User: The target is urease subunit gamma.

Target sequence: MLLTPHEQDRLLLSYAAELARRRRARGLRLNHPEAVAILTDHILEGARDGRSVAELMASGRDVLGRDDVMEGVPEMLDDVQVEATFPDGTKLVTVHHPIA

Starting minibinder: SNYNFYGGGMNPSVEEFEKVIKEVEEVIENGGSEDDIREAVIRLLLAGYLIMSKIYRTKSKKERKALKKLFKKILKLLKKAFQ

Structure prediction before any mutation:
């Protein structure tokens, strides 16, 4: 395997998010782990792109709406916390009530 | 919380990973519904992500060995879920 350790763990999460996005594209409502996968991937990709923590905390609330997820899922997600690697170091990003 | 990585920044223990993997294994082995299998696959991928991240950080040889064993089991279950 020529992938670095960081590329390996990002592949796992990227695949989970891809599966969830395919389901969303079919117009199906996402379950809890599918929503987590998409939200986590958004934060990780934004960190890799060099977006700020403050920017990602705000944008994370725009990723999924109530109509994108199954009943009860918004209430199961009080917050999503992701330890993400930015160009200048590893930081914790917390998105509160990501699905309003 | 049933799964620390779903709603928080908590760092799951080896035991917490074992519990999630056992739950998912039962679903895959017993032939759950299509939705159950889909959920199990996502849970395995998330667990694998967190395990790999923890393997890089831990200085405990014992913990690293346990985590590597669990990661191998996750890969086995993913292979079975895709058959």
């Amino acid at each position: 395997m020529l992938l670095t350790p960081h590329e390996q763990d990002r592949l796992l999460l990227s695949y989970a998010a891809e599966l969830a996005r395919r389901r969303r594209a079919r117009g199906l409502r996402l379950n809890h782990p599918e929503a987590v996968a998409i939200l986590t991937d958004h934060i990780l990709e934004g960190a890799r792109d060099g977006r700020s923590v403050a920017e990602l905390m705000a944008s994370g609330r725009d990723v999924l709406g109530r109509d994108d997820v199954m009943e009860g899922v918004p209430e199961m997600l009080d917050d999503v916390q992701v330890e993400a690697t930015f160009p200048d170091g590893t930081k914790l990003v917390t998105v509160h009530h990501p699905i309003a | 919380s049933n799964y620390n990585f779903y709603g928080g920044g908590m760092n799951p223990s080896v035991e917490e990973f074992e519990k999630v993997i056992k739950e998912v294994e039962e679903v895959i082995e017993n032939g759950g519904s299509e939705d159950d299998i889909r959920e199990a696959v996502i849970r395995l991928l998330l667990a694998g992500y967190l395990i790999m991240s923890k393997i890089y950080r831990t200085k405990s040889k014992k913990e690293r060995k346990a985590l590597k064993k669990l990661f191998k089991k996750i890969l086995k279950l993913l292979k079975k879920a895709f058959q």

Expert: All structures and binding outcomes here are computed predictions, with none measured experimentally.

User: What happens in the first trial, with binder Tyr6 to Glu and Tyr56 to Lys?

Expert: The pair ties by the score, so the start remains the running best. In the binder's opening loop, Glu6 loses the tyrosine's contact with target Val36 and only grazes target His32. In binder helix 2, Lys56 trades faint contacts for a touch on target His6 and a salt bridge to target Asp9. Loss and gain may cancel.

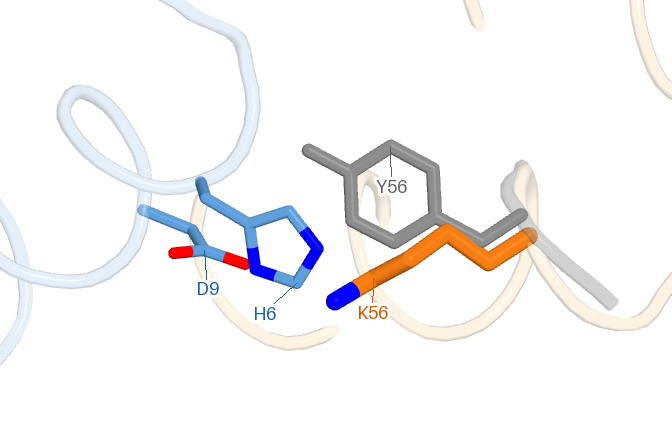
Binder Tyr56 to Lys, with the old side chain in gray overlaid on the new pose, the new one in orange, and target His6 and Asp9 in blue. These views use one predicted model apiece and draw its polar contacts as dashes; the text counts only contacts that most of the models share.

User: And binder Glu39 to Lys?

Expert: By the score, little changes, and Glu39 stays. Both side chains rest against target Pro33 from helix 2, and the reversed charge finds no new partner.

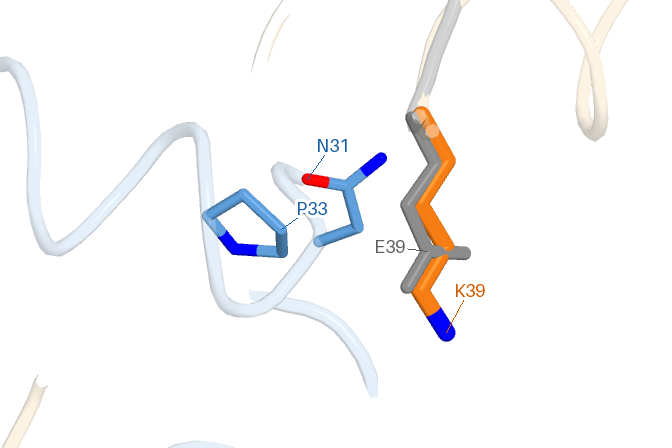
Binder Glu39 to Lys, with target Asn31 and Pro33.

User: What about binder Arg38 to Glu?

Expert: This replacement is superior by the score and joins the running best. The arginine in helix 2 lies against target Arg23, positive beside positive. Glutamate keeps that contact and forms salt bridges with target Arg23 and Arg26, probably turning repulsion into attraction. Nearby, binder Glu39 gains a hydrogen bond to target Asn31.

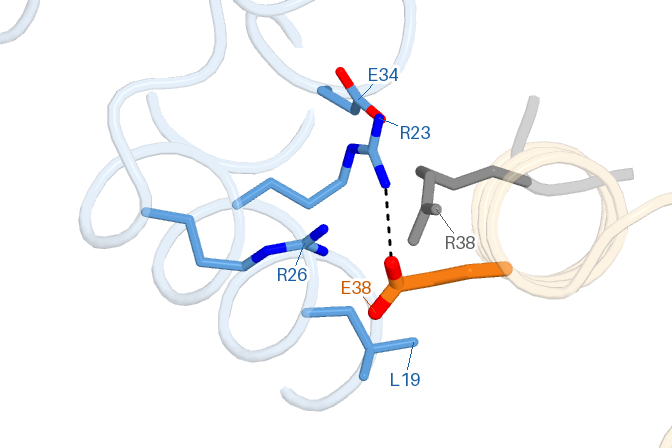
Binder Arg38 to Glu, with target Arg23 and Arg26.

User: How does binder Leu46 to Ile fare?

Expert: It is far inferior by the score, so Leu46 stays. The leucine sits midway along helix 2 against target Pro33 and Val36, whereas the variant cannot be placed reliably on the target. Isoleucine is similarly hydrophobic but branches nearer the backbone, which may spoil the fit.

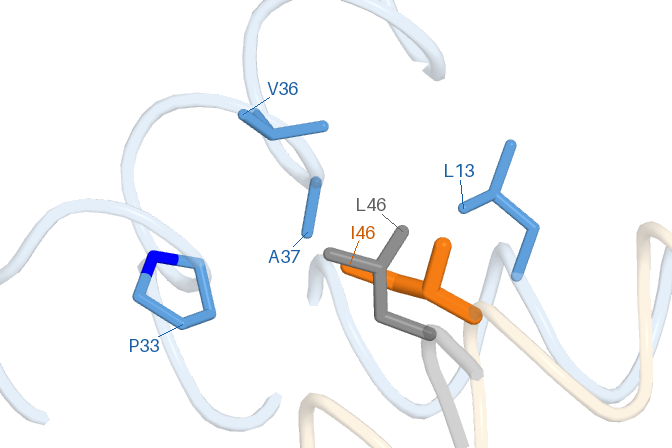
Binder Leu46 to Ile, with target Pro33 and Val36.

User: What does binder Tyr3 to Ala do?

Expert: It comes out level by the score and is not kept. Neither loop residue holds a steady target contact, so the ring seems dispensable. Binder Phe5 gains a contact with target Met76, to no evident benefit.

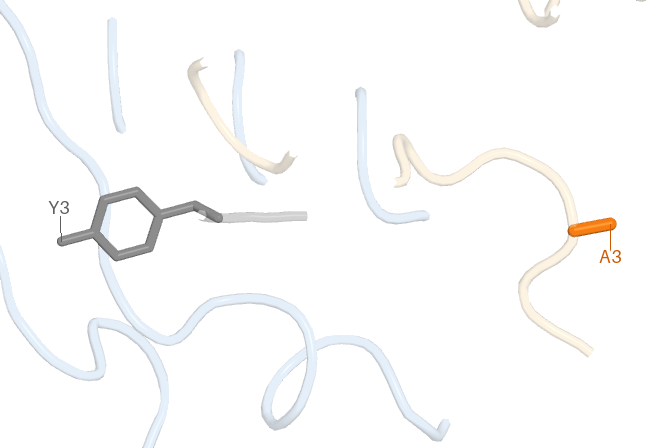
Binder Tyr3 to Ala, with the old binder overlaid on the new pose and no target residue near enough to draw.

User: And binder Glu39 to Arg?

Expert: By the score this is far superior, and it becomes the running best. Glutamate offers a hydrogen bond to target Asn31. Arginine lies along target Arg23 and Asn31, hydrogen bonds to the backbone of target Arg29 and forms a salt bridge with target Glu34. These links apparently outweigh the like charge of target Arg23. Arginine's broad guanidinium group may supply what lysine lacks, although the lysine trial has Arg38 as its binder neighbour.

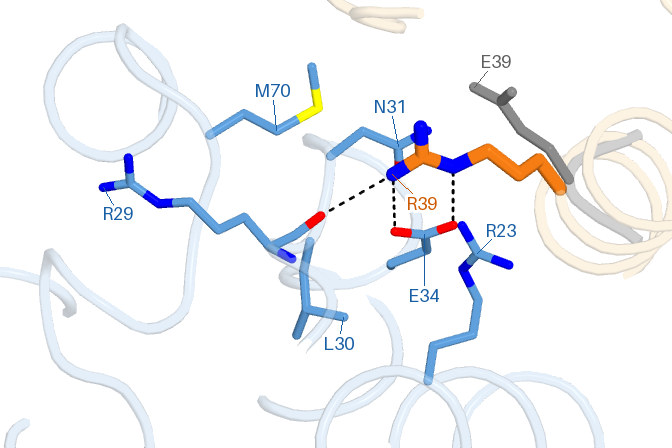
Binder Glu39 to Arg, with target Arg23, Arg29, Asn31 and Glu34.

User: What about binder Arg39 to Met with Leu45 to Lys?

Expert: The pair is far inferior by the score and is dropped. No dependable binding arrangement emerges. Methionine cannot reproduce arginine's polar links, and lysine brings charge to a helix 2 position that otherwise meets target Leu12, Tyr15 and Ala16. Either could be responsible.

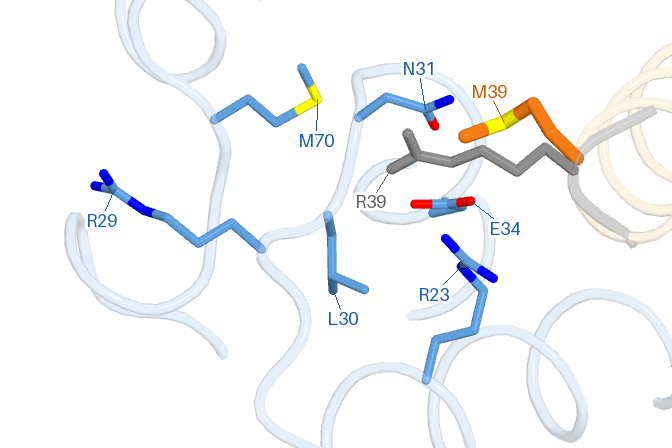
Binder Arg39 to Met, overlaid on the earlier pose, with target Arg23, Arg29, Asn31 and Glu34.

User: How do binder Arg43 to Thr and Ser53 to Arg do together?

Expert: They are superior by the score, and both helix 2 replacements carry forward. Thr43 preserves the contact with target Pro33. Where serine has no lasting partner, Arg53 makes a salt bridge to target Asp9 and a hydrogen bond to the backbone of target Glu83. Binder Tyr56 also gains hydrogen bonds to the target backbone at Pro5 and His6. Arginine's reach is a plausible cause, but neither replacement is tested alone.

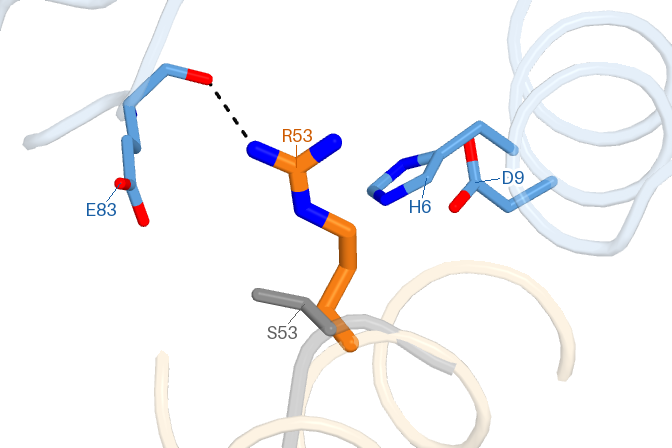
Binder Ser53 to Arg, with target His6, Asp9 and Glu83.

User: And binder Tyr56 to Arg?

Expert: The score is about the same, and Tyr56 stays. Tyrosine's packing and hydrogen bonds with target Pro5, His6 and Asp9 give way to a salt bridge with that aspartate, seemingly an even trade.

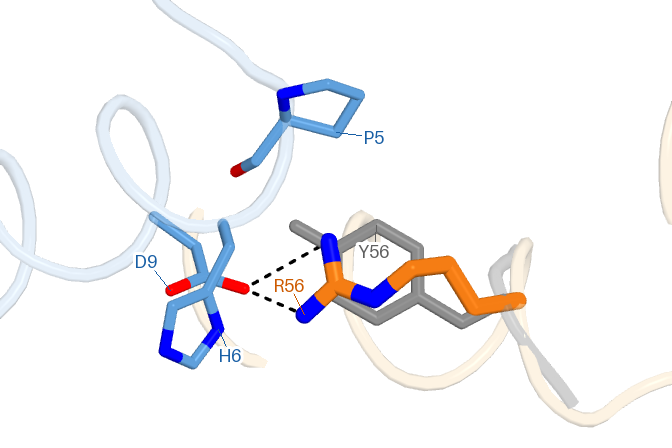
Binder Tyr56 to Arg, with target Pro5, His6 and Asp9.

User: What comes of binder Asn4 to Gly?

Expert: It ties by the score, leaving the running best unchanged. The loop asparagine leans on target Met76, while glycine only brushes it and target His32. Binder Phe5 also loses touch with target Pro33, suggesting these contacts matter little.

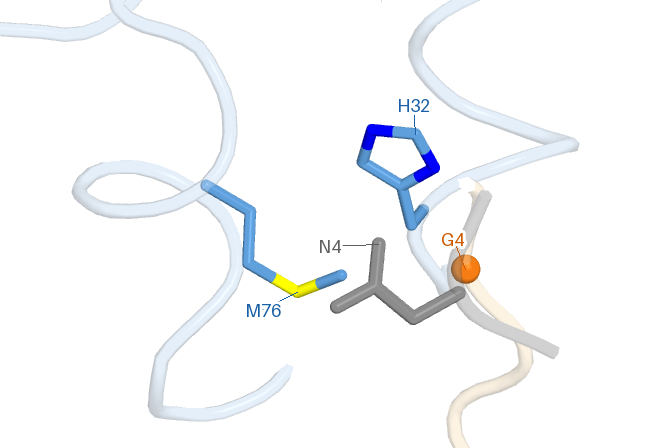
Binder Asn4 to Gly, with target His32 and Met76.

User: And binder Gly48 to Trp?

Expert: The variant is far inferior by the score, so Gly48 stays. Tryptophan makes fuller contact with target Leu12 than glycine does, but binder Leu45 loses that same residue, and binder Met52 loses target Pro5 and Gln8. The bulky ring probably crowds helix 2 out of its close fit.

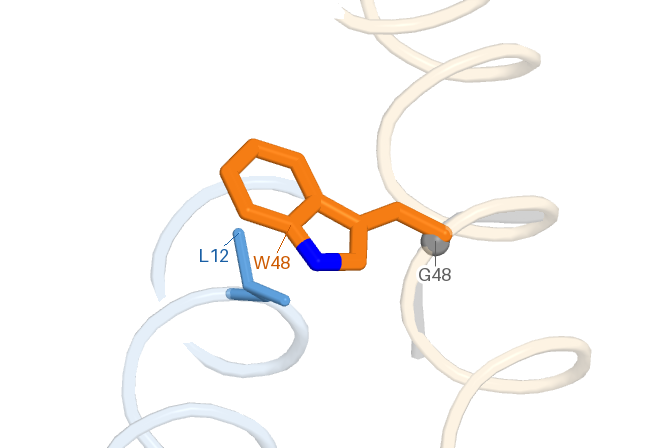
Binder Gly48 to Trp, with target Leu12.

User: What about binder Asp35 to Trp with Arg39 to Tyr?

Expert: By the score they are far inferior, and neither is kept. In helix 2, Trp35 touches target Leu28 but gives up aspartate's salt bridge to target Arg23. Tyr39 meets target Asn31 and Pro33 without arginine's links to target Arg29 and Glu34. Lost polar pairing is a likely cause, though the two effects cannot be separated.

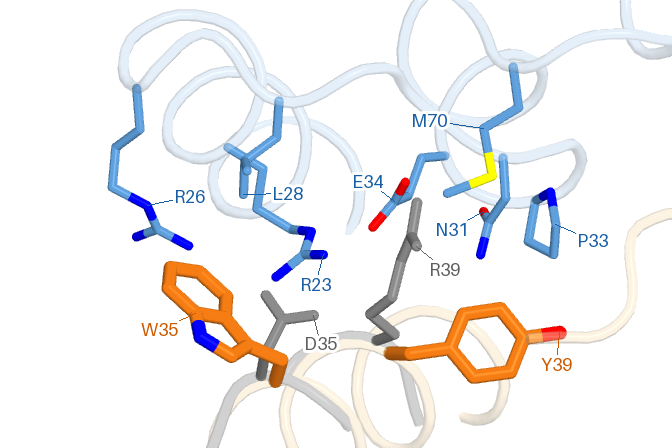
Binder Asp35 to Trp and Arg39 to Tyr, with target Arg23, Leu28, Asn31, Pro33 and Glu34.

User: How does binder Glu38 to Asp compare?

Expert: It is on a par by the score, and Glu38 stays. The shorter acid keeps the salt bridge to target Arg23 but loses the one to target Arg26. A negative charge near the former appears to be what counts.

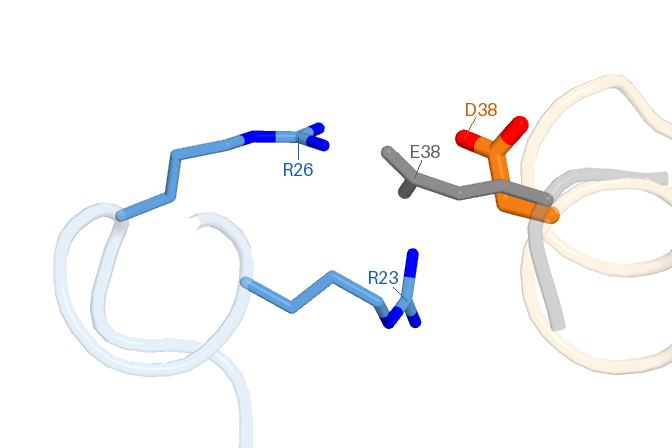
Binder Glu38 to Asp, with target Arg23 and Arg26.

User: And binder Asn4 to Leu?

Expert: Neither superior nor inferior by the score, it is set aside. Leucine loosens the contact with target Met76 and just skims target His32, much as glycine does, suggesting a tolerant position.

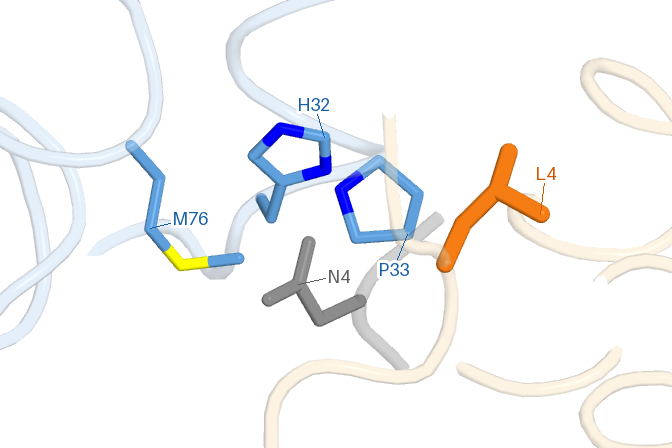
Binder Asn4 to Leu, with target His32, Pro33 and Met76.

User: What about binder Ser1 to Gly with Tyr56 to Arg?

Expert: The score hardly moves, and the running best stands. Binder residue 1 hydrogen bonds to target Asn31 through its backbone, which glycine does too. Arg56 again exchanges tyrosine's packing for a salt bridge to target Asp9, here retaining the hydrogen bond to the backbone of target Pro5.

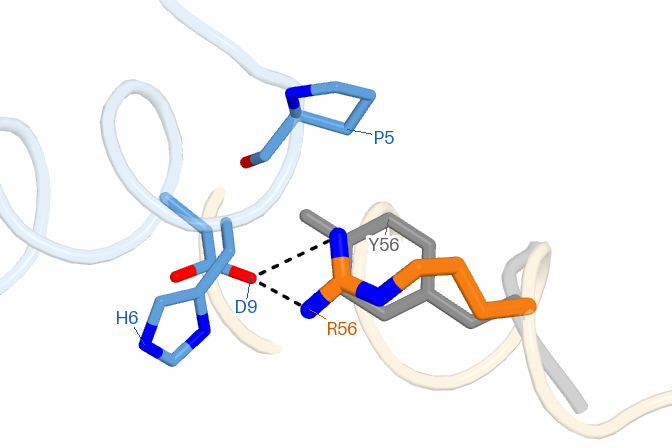
Binder Tyr56 to Arg, with target Pro5, His6 and Asp9.

User: And binder Arg39 to Asn with Leu45 to Phe?

Expert: This combination is far inferior by the score and is dropped. Asn39 reduces arginine's network to a hydrogen bond with target Glu34. Phe45 keeps leucine's partners and adds target Leu19, while binder Tyr56 loses its hydrogen bonds to the target backbone. The missing arginine, the larger ring or both may be responsible.

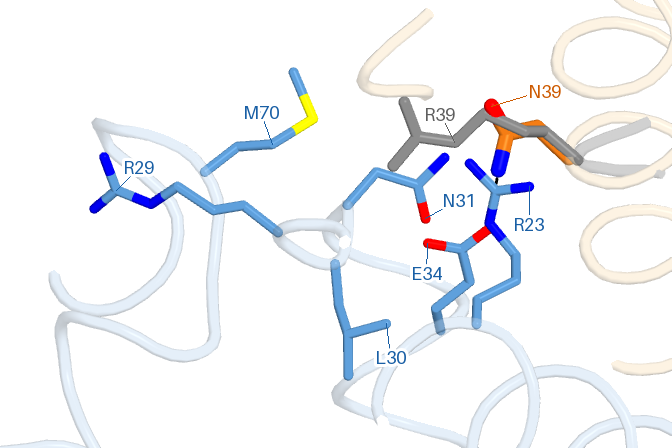
Binder Arg39 to Asn, with target Arg23, Arg29, Asn31 and Glu34.

User: Which design is best overall, and what does this target want?

Expert: The best carries binder Arg38 to Glu, Glu39 to Arg, Arg43 to Thr and Ser53 to Arg, and is far superior to the start by the score.

Its sequence: SNYNFYGGGMNPSVEEFEKVIKEVEEVIENGGSEDDIERAVITLLLAGYLIMRKIYRTKSKKERKALKKLFKKILKLLKKAFQ

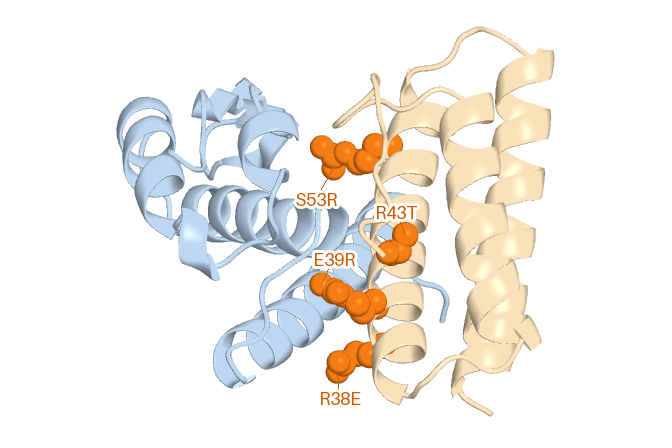
The final complex, with the target in pale blue, the binder in pale orange and side chains that differ from the start as orange spheres.

The predictions favor an interface carried by binder helix 2. At one end, they favor acids at binder positions 35 and 38 facing target Arg23, and arginine at 39 reaching target Glu34 and the nearby backbone. In the middle, binder Ile42, Leu45, Leu46 and Tyr49 cover a largely hydrophobic target surface that includes Leu12, Leu13, Ala16 and Pro33. Farther along, binder Arg53, favored together with Thr43, pairs with target Asp9. Binder position 56 and the tested positions in the opening loop tolerate change.

The predictions disfavor arginine at binder position 38, isoleucine at 46 and a bulky ring at 48. Every variant that gives up binder Arg39 also fares far worse, although each carries a second replacement, so keeping it together with Asp35 and Leu45 is the safer choice for predicted binding.